# Nanobody variants modeled against an RNA polymerase sigma-like factor

Target, RNA polymerase sigma-like factor: MEKPKKVHYVDNKKFFEEIVAYREKLHQARADGLEDPRIPNYIGECIYKIATKLSTKPCFMNYSYREEMVSDGIENCILYFKDYDPSIGQNPFAYFTQVIYYAFLRRIGKEEKNRYAMYKHFQENIINQHDTNLLRDSDDNHLLPAQMYDNINDFMSRFEKKEEAKKLKRKQAKEGLNQFYEE

Starting nanobody (numbered sequentially along the chain): QVQLVESGGGPVEAGGSLRLSCAASGRTFNIITIAWFRQAPGKEREFLSVLFIIIGETSIADSVKGRFTMSRDPAKITVYLQMNGLKPEDTAVYYCAAQAVEDYDTILLNFKYYDWGQGTQVTVSS

Predicted starting complex, target first:
Amino acid sequence: MEKPKKVHYVDNKKFFEEIVAYREKLHQARADGLEDPRIPNYIGECIYKIATKLSTKPCFMNYSYREEMVSDGIENCILYFKDYDPSIGQNPFAYFTQVIYYAFLRRIGKEEKNRYAMYKHFQENIINQHDTNLLRDSDDNHLLPAQMYDNINDFMSRFEKKEEAKKLKRKQAKEGLNQFYEE
Amino acid sequence: QVQLVESGGGPVEAGGSLRLSCAASGRTFNIITIAWFRQAPGKEREFLSVLFIIIGETSIADSVKGRFTMSRDPAKITVYLQMNGLKPEDTAVYYCAAQAVEDYDTILLNFKYYDWGQGTQVTVSS
């Protein structure tokens, strides 16, 4: 006896059927030289549900720009929605979850680069002179700036390690050890 | 680019089993989806199964559900299609396909295309 299936917050079969129906209208409109038809509300609701649900996962839920991540995910889905190919499987939920996941990673990477640039500017123009009087005079009977410096340095060190590792992987992939063993 | 090599095809008797392999090489670190398709002579290419690597989900086409199972080697970018209870109508060329994201810092993600392998022949005799 099969267990009843859990009700998923997105009906993947209906989502797929709505996409197929929209694509048929889209192709007809383009053949007739008309404007692209409006994206149905149901498809937008599915995309919204996926993006908001993914943003609550532990790996995403604590970012201060989580709302921007959700907006980016929805925007990417709308941008690529017309390019979804039903022949690659009847699982648009999983497909669009991956689109949104990469939109989230892109936003996180962008925000980390921006923070690094800001901290580097701050470090180069304020901290690197070792002028603790400037920071003590700003708001502090003491040592709050010392903890702030430690947090900045820790972030910058982790970011630099990540960027170095990415650069090394790309260089190794490009130069390929296999080139030296292929004759 | 991602290069895919299928293996494990060949002749098999009806009711038998085969395990197909798809080994990926090249720029494999950005692969997000690996799928199996098949194409019988004179027919259109048919989707069989997909692994969505990021979310760890698989999906199997209804036509083969219960007989075919997809899995991966956790140590490599290699996926398998285990085919049980094979029937003569399963005779086809079986293809592995992958989607990769070139650079997730870009706005555009190309989800339209799979990189395709050359295929491996499966022939099921009655």
């Amino acid at each position: 006896m099969e267990k009843p299936k859990k009700v998923h917050y997105v009906d993947n079969k209906k989502f797929f059927e709505e996409i197929v129906a929209y694509r048929e209208k889209l192709h007809q409109a383009r053949a007739d030289g008309l404007e692209d038809p409006r994206i149905p509300n149901y498809i937008g609701e599915c995309i919204y549900k996926i993006a908001t649900k993914l943003s609550t996962k532990p790996c995403f839920m604590n970012y201060s720009y989580r709302e921007e991540m959700v907006s980016d995910g929805i925007e990417n889905c709308i941008l690529y929605f017309k390019d979804y190919d039903p022949s690659i499987g009847q699982n648009p939920f999983a497909y669009f979850t991956q689109v949104i996941y990469y939109a989230f990673l892109r936003r996180i990477g962008k925000e980390e680069k921006n923070r690094y640039a800001m901290y580097k500017h701050f470090q180069e123009n304020i901290i690197n002179q070792h002028d603790t009087n400037l920071l003590r005079d700003s708001d502090d009977n003491h040592l709050l700036p010392a903890q702030m410096y430690d947090n900045i340095n820790d972030f910058m060190s982790r970011f630099e390690k990540k960027e170095e590792a990415k650069k090394l992987k790309r260089k190794q992939a490009k130069e390929g050890l296999n080139q030296f063993y292929e004759e | 680019q991602v290069q895919l090599v299928e293996s494990g095809g060949g002749p098999v008797e009806a009711g038998g089993s085969l395990r197909l392999s798809c080994a990926a090489s090249g720029r494999t670190f950005n692969i997000i989806t690996i799928a199996w398709f098949r194409q019988a002579p004179g027919k259109e290419r048919e989707f069989l199964s997909v692994l969505f690597i990021i979310i760890g989900e698989t999906s199997i086409a209804d036509s083969v559900k219960g007989r075919f199972t997809m899995s991966r080697d956790p140590a490599k970018i290699t996926v398998y299609l285990q085919m049980n209870g094979l029937k003569p109508e399963d005779t086809a060329v079986y293809y592995c396909a992958a989607q990769a994201v070139e650079d997730y810092d870009t706005i555009l993600l190309n989800f339209k295309y799979y990189d395709w392998g050359q295929g491996t022949q499966v022939t099921v005799s009655s």

All structures were computed, and every effect on binding is a prediction drawn from them, not a measurement.

## Ile32Leu + Tyr104Ile + Phe111Leu

Our model estimated that Ile32Leu + Tyr104Ile + Phe111Leu boosted binding over the starting design, the initial reference. In CDR1, Ile32 had rested against target Tyr102. In the shifted pose, Leu32 also reached target Tyr95 and Gln98, hydrogen bonding to the latter through its backbone. In CDR3, residue 104 moved from target Leu105 to Tyr102, while Leu111 kept target Tyr95 but released Val99. Better nonpolar packing around the target's tyrosines may explain the gain. This variant became the reference.

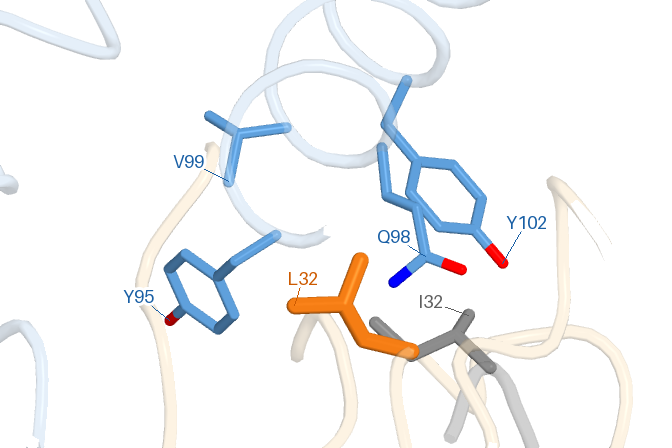
Ile32Leu beside target Tyr95, Gln98, Val99 and Tyr102, with the old side chain gray, the new one orange and target residues blue. In every panel, a dashed line is a polar contact in that particular model; some don't hold up in repeat predictions, and the text doesn't count them.

## Ile31Gly + Ile53Val + Leu109Phe

The binder bearing Ile31Gly + Ile53Val + Leu109Phe was predicted to hold the target better than the reference. Ile31 had only grazed target Tyr102, whereas Gly31 formed a backbone hydrogen bond to it, perhaps because glycine allowed a closer approach. Val53 in CDR2 preserved a backbone bond to target Gln98. As the pose shifted, Phe109 lost leucine's backbone bond to target Tyr80 but lay against Tyr80, Val99 and Tyr102, a patch suited to a broad hydrophobic ring. All three mutations were carried forward.

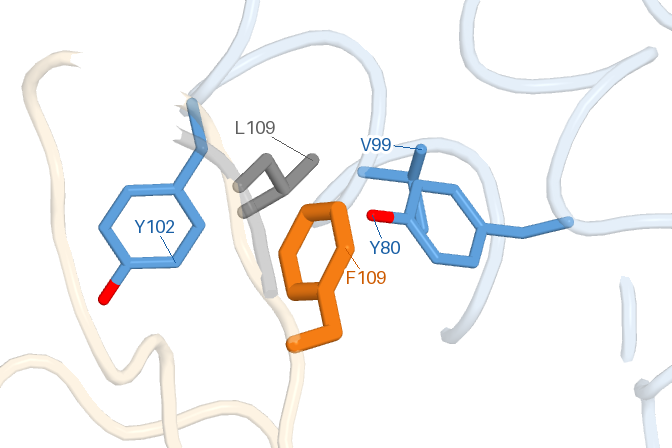
Leu109Phe near target Tyr80, Val99 and Tyr102, with the old binder superposed on the new pose.

## Phe52Tyr + Ala100Val

We assessed Phe52Tyr + Ala100Val, and the binder was predicted to outperform the reference. In CDR2, Tyr52 retained phenylalanine's contacts with target Asn91, Ala94 and Tyr95 but left Gln98. Residue 100 in CDR3 had no stable contact before or after. A hydroxyl could suit this partly polar site, but the contacts did not explain the gain. This variant became the reference.

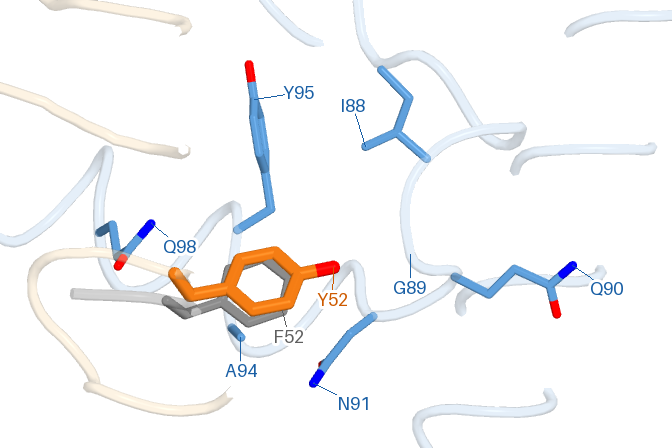
Phe52Tyr beside target Asn91, Ala94, Tyr95 and Gln98.

## Thr33Asn + Ile55Ala + Asp105Asn

With Thr33Asn + Ile55Ala + Asp105Asn, the binder was expected to bind far worse than the reference, which was retained. Ile55 in CDR2 had covered target Ala94, Thr97 and Gln98. Alanine kept only Ala94 and the backbone bond to Gln98. Asn105 lost aspartate's marginal contact with target Lys113. Asn33 engaged target Tyr95 and hydrogen bonded to Gln98, both only brushed by threonine, but this apparently did not compensate.

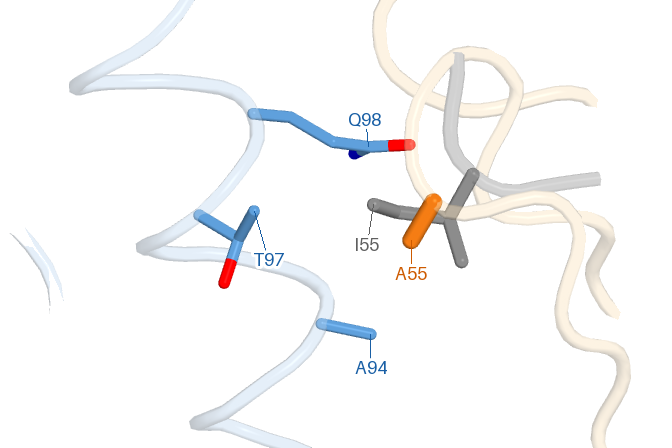
Ile55Ala beside target Ala94, Thr97 and Gln98.

## Thr33Asn + Ile55Ala + Gly56Asn

The interaction made by the Thr33Asn + Ile55Ala + Gly56Asn variant was predicted to lose strength against the reference. Asn33 again hydrogen bonded to target Gln98, Ala55 again covered less of the helix, and residue 56 stayed out of steady contact. The pose shifted, separating binder Phe37 and Val50 from target Ile88. Reduced hydrophobic burial plausibly contributed, and the variant was discarded.

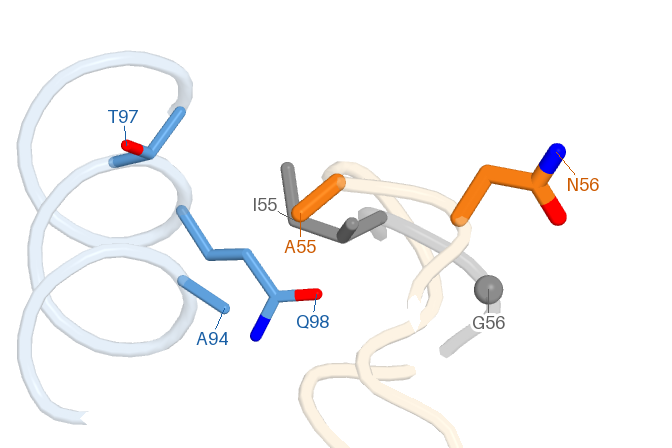
Ile55Ala + Gly56Asn with target Ala94, Thr97 and Gln98.

## Gly31Ile + Ile107Val + Leu108Arg

Our model estimated that Gly31Ile + Ile107Val + Leu108Arg greatly diminished binding, so the reference stood. Restoring Ile31 removed the backbone bond to target Tyr102, and neighboring binder Asn30 lost that ring too. In CDR3, the backbone bond from residue 107 switched from target Arg106 to Tyr80. Leu108 had skimmed target Arg106, whereas Arg108 skimmed Tyr80. Crowding at position 31 and added positive charge near the target's arginine were both possible causes.

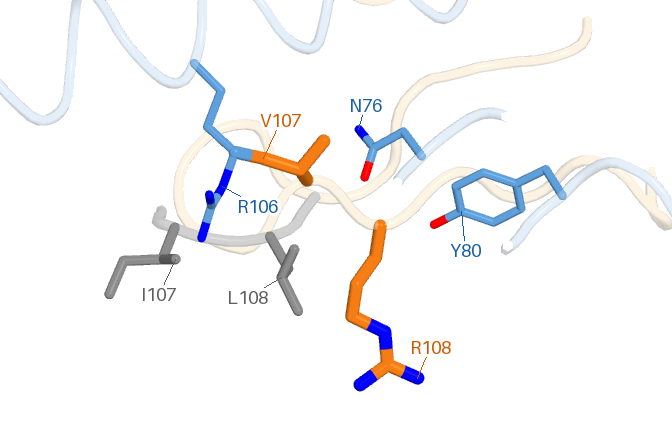
Ile107Val + Leu108Arg near target Asn76, Tyr80 and Arg106, with the old binder superposed on the new pose.

## Tyr52Leu + Asp105Gly + Tyr113Gln

The binder bearing Tyr52Leu + Asp105Gly + Tyr113Gln was predicted to hold the target far less well than the reference and was discarded. Leu52 kept target Ala94 but lost Asn91 and Tyr95, and Gly105 lost the faint contact with target Lys113. Binder Tyr113 in CDR3 had leaned on target Ile88, which glutamine did not. In the shifted pose, binder Phe37 and Val50 also left Ile88, suggesting that the aromatic rings had helped seat the binder on this target loop.

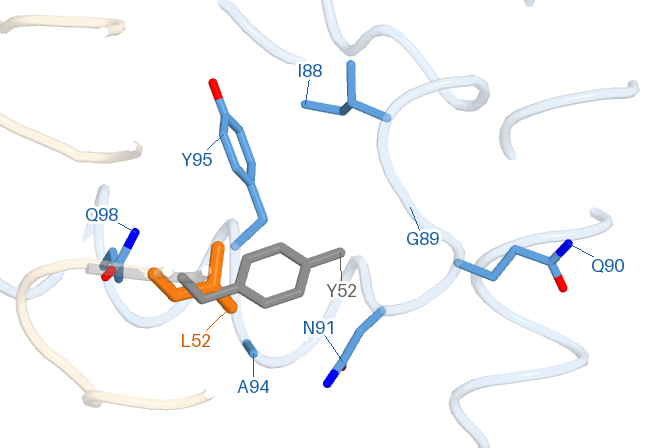
Tyr52Leu beside target Ile88, Asn91, Ala94 and Tyr95.

## Ile55Ala + Thr106Arg + Ile107Val

We assessed Ile55Ala + Thr106Arg + Ile107Val, and the binder was predicted to underperform the reference. Ala55 kept only its backbone bond to target Gln98. The binder's new Arg106 preserved threonine's backbone bond to target Arg106, an interaction needing no particular side chain. Val107 touched that target arginine but redirected its backbone bond to target Tyr80. Lost packing at position 55 was again a plausible cost, and the reference was kept.

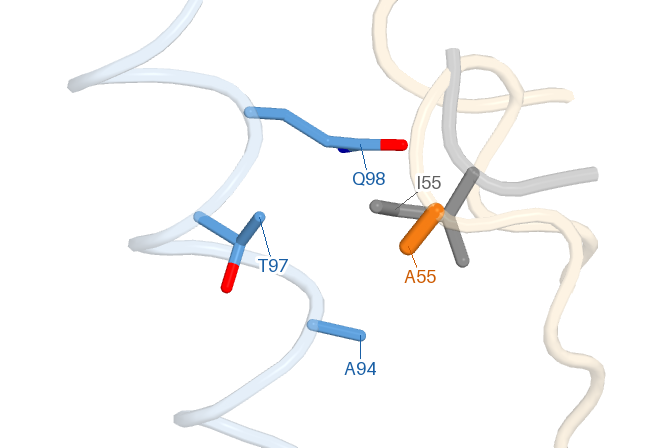
Ile55Ala with target Ala94, Thr97 and Gln98.

## Gly31Met + Ile54Ala + Ile107Tyr

With Gly31Met + Ile54Ala + Ile107Tyr, the binder was expected to bind worse than the reference, which remained in place. Met31, like isoleucine, lost the backbone bond to target Tyr102. Ala54 in CDR2 held target Gln98 but no longer reached Tyr101 or Tyr102. Tyr107 traded a backbone bond to target Arg106 for packing against Tyr102, Ala103 and Arg106, plus hydrogen bonds to Asn76 and the backbone of Val99 and Ala103. Any benefit was seemingly outweighed by the losses in CDR1 and CDR2.

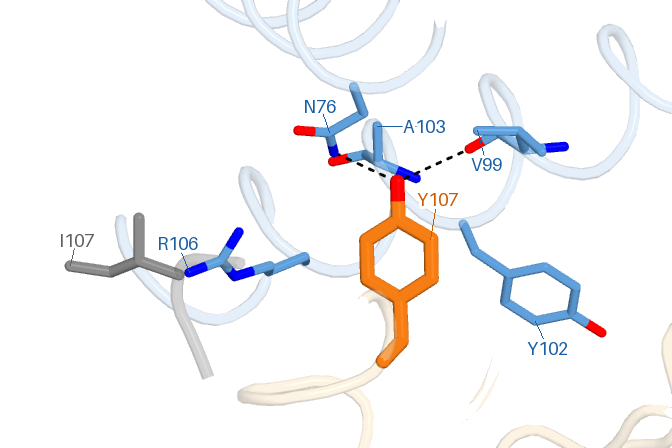
Ile107Tyr among target Asn76, Val99, Tyr102, Ala103 and Arg106, with the old binder superposed on the new pose.

## Thr33Asp + Leu108Ile + Leu111Tyr

The interaction made by the Thr33Asp + Leu108Ile + Leu111Tyr variant was predicted to be much weaker than that of the reference. Asp33 only grazed target Gln98, and Ile108 lost the light contact with target Arg106. Residue 111 moved from target Tyr80 to Asp85 and Ile88. The pose shifted, and binder Leu32 left target Tyr95. The bulkier Tyr111 or a poorly paired charge at position 33 may have unseated the binder. The variant was discarded.

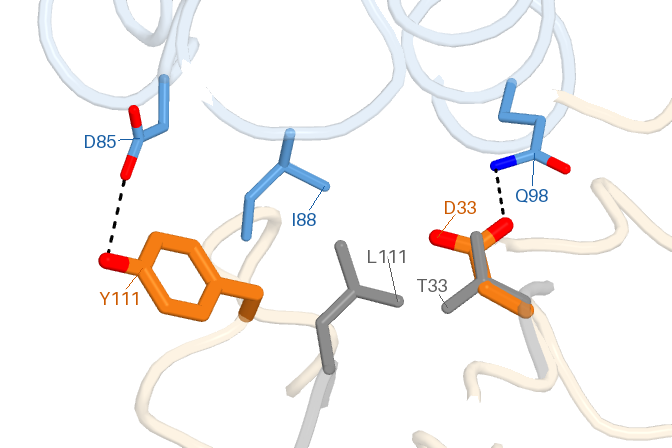
Leu111Tyr + Thr33Asp near target Asp85, Ile88 and Gln98, with the old binder superposed on the new pose.

## Ser59Lys + Leu108Tyr + Phe109Leu

Our model estimated that Ser59Lys + Leu108Tyr + Phe109Leu diminished binding, leaving the reference unchanged. In CDR2, Lys59 touched target Gly89 but lacked serine's hydrogen bond to its backbone. In the reference, Phe109 spanned target Asn76, Tyr80, Tyr102, Ala103 and Arg106, whereas Leu109 merely brushed Tyr80. Tyr108 gained contacts with target Asn76, Leu79 and Tyr80, but apparently could not replace the neighboring ring.

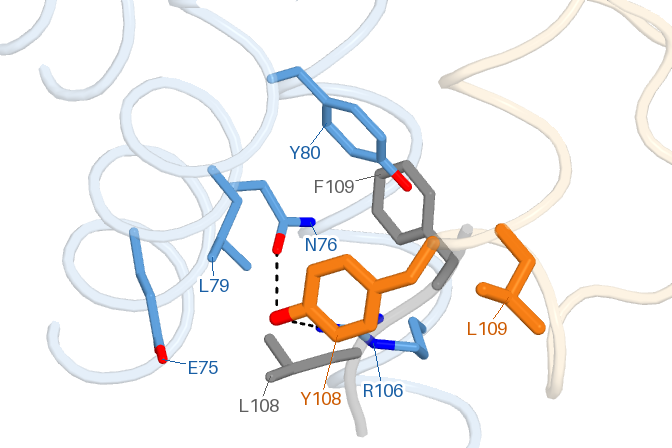
Phe109Leu + Leu108Tyr near target Asn76, Leu79, Tyr80 and Arg106, with the old binder superposed on the new pose.

## Ile55Ala + Ile107Val

The binder bearing Ile55Ala + Ile107Val was predicted to hold the target less well than the reference and was discarded. Ala55 again lost packing against target Thr97 and Gln98. Val107 made no stable contact, and both it and binder Phe109 disengaged from target Arg106. Shortening these side chains probably loosened the fit, although their separate effects were unresolved.

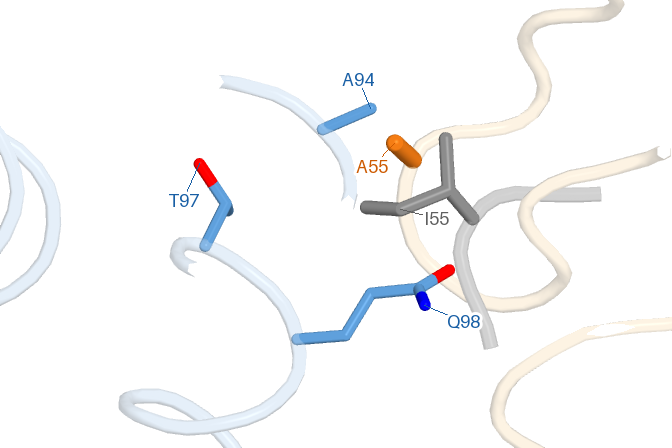
Ile55Ala next to target Ala94, Thr97 and Gln98.

## Glu102Arg + Asp105Asn

We assessed Glu102Arg + Asp105Asn, and the binder was predicted to underperform the reference, which was retained. Binder residue 102 in CDR3 had no steady partner in either form, and residue 105 exchanged a slight contact with target Lys113 for one with Arg106. Backbone bonds from binder Thr106 to target Arg106 and from Phe109 to target Tyr80 disappeared. Making CDR3 more positive may have been unfavorable near these basic target residues.

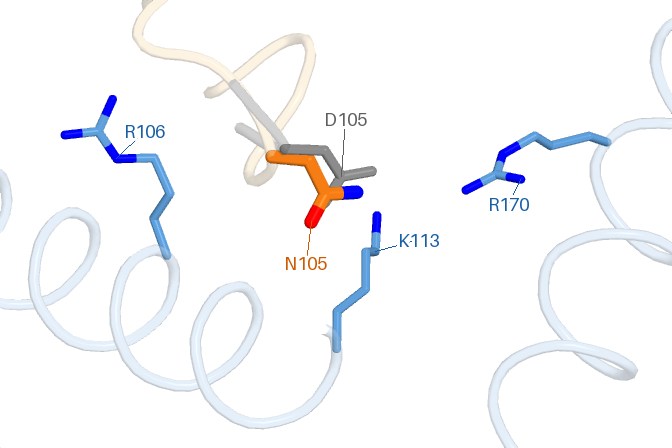
Asp105Asn with target Arg106, Lys113 and Arg170.

## Thr33Asn + Ile55Ala

With Thr33Asn + Ile55Ala, the binder was expected to bind far worse than the reference and was discarded. Asn33 only brushed target Gln98, and Ala55 retained just target Ala94. Binder Asn30 and Gly31 both lost target Tyr102. The pair thus sufficed for a large predicted loss without Asp105Asn. The contacts did not clearly explain why the loss had been smaller with Gly56Asn present.

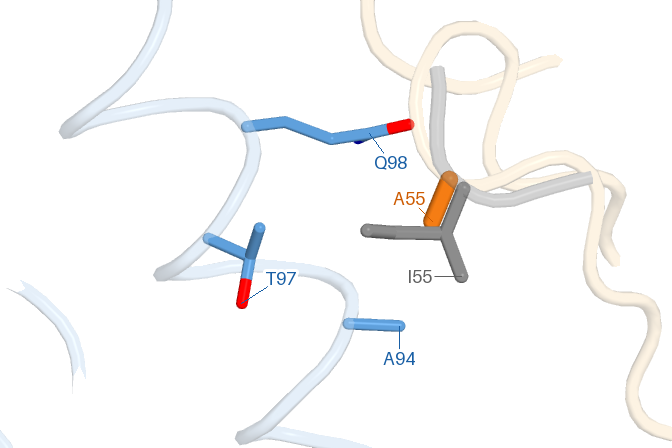
Ile55Ala alongside target Ala94, Thr97 and Gln98.

## Tyr52Leu + Phe109Leu + Leu111Glu

The interaction made by the Tyr52Leu + Phe109Leu + Leu111Glu variant was predicted to be far weaker than that of the reference, which stood. The binder could not be placed reliably, so new contacts were unknown. The mutations removed the rings that had lain against target Tyr95 and Tyr80 and put a charge where Leu111 had met Tyr80, plausibly undermining both sites at once.

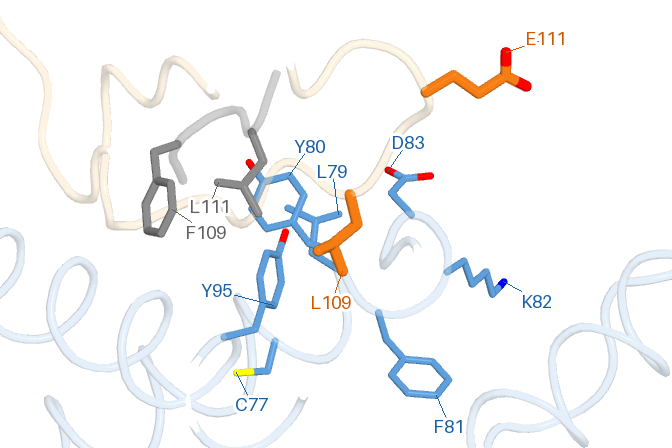
Phe109Leu + Leu111Glu near target Tyr80, Asp83 and Tyr95, with the variant superposed on the reference pose.

## Leu32Ile + Tyr52Phe + Leu111Phe

Our model estimated that Leu32Ile + Tyr52Phe + Leu111Phe, all reversions to the starting sequence, diminished binding. Each residue kept its contacts, while Ile32 and Phe52 added packing against target Gln98 and Phe111 added target Val99. The contacts therefore did not explain the loss, though it agreed with the earlier gains from the opposite mutations. The reference was retained.

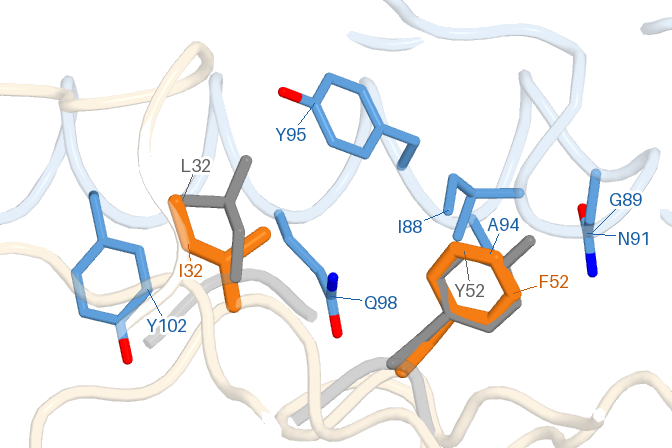
Tyr52Phe + Leu32Ile with target Asn91, Ala94, Tyr95, Gln98 and Tyr102.

## Final design and target preferences

The best design carried Ile31Gly + Ile32Leu + Phe52Tyr + Ile53Val + Ala100Val + Tyr104Ile + Leu109Phe + Phe111Leu. It was predicted to bind far better than the starting nanobody, with moderate confidence in the modeled interface.

Final sequence: QVQLVESGGGPVEAGGSLRLSCAASGRTFNGLTIAWFRQAPGKEREFLSVLYVIIGETSIADSVKGRFTMSRDPAKITVYLQMNGLKPEDTAVYYCAAQVVEDIDTILFNLKYYDWGQGTQVTVSS

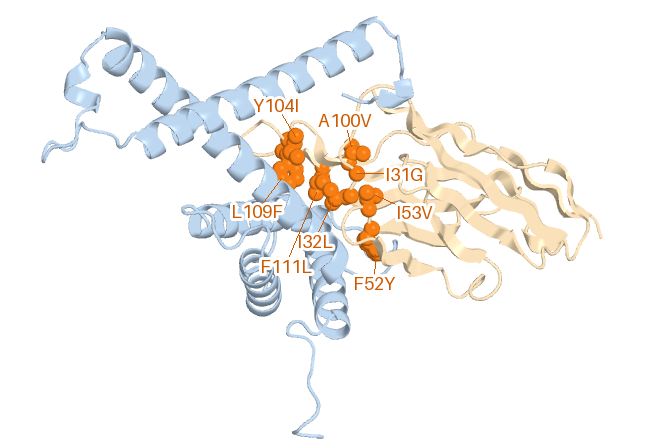
The final complex, with the target pale blue, the binder pale orange and side chains differing from the start as orange spheres.

No mutation was tested alone, so individual preferences remained inferences. The predictions favored hydrophobic coverage of the target helix bearing Ala94, Tyr95, Gln98 and Tyr102, supplied by binder Leu32, Ile54, Ile55 and Ile104 and an aromatic residue, preferably tyrosine, at 52. Backbone hydrogen bonds to target Gln98, Tyr102 and Arg106 accompanied this packing, with glycine favored at binder position 31. Target Tyr80 and its surroundings suited a phenylalanine ring at 109 and a compact leucine at 111. The target's Ile88–Gly89 loop was held by framework Phe37 and Phe47, together with Val50, Tyr113 and the hydrogen bond from Ser59.

The predictions disfavored variants with bulk at binder position 31, asparagine or aspartate at 33, alanine at 54 or 55, valine at 107, leucine at 52 or 109, or a larger or charged residue at 111. They also disfavored those that made CDR3 more positive near target Arg106 and Lys113. Additional contacts did not by themselves improve predicted binding.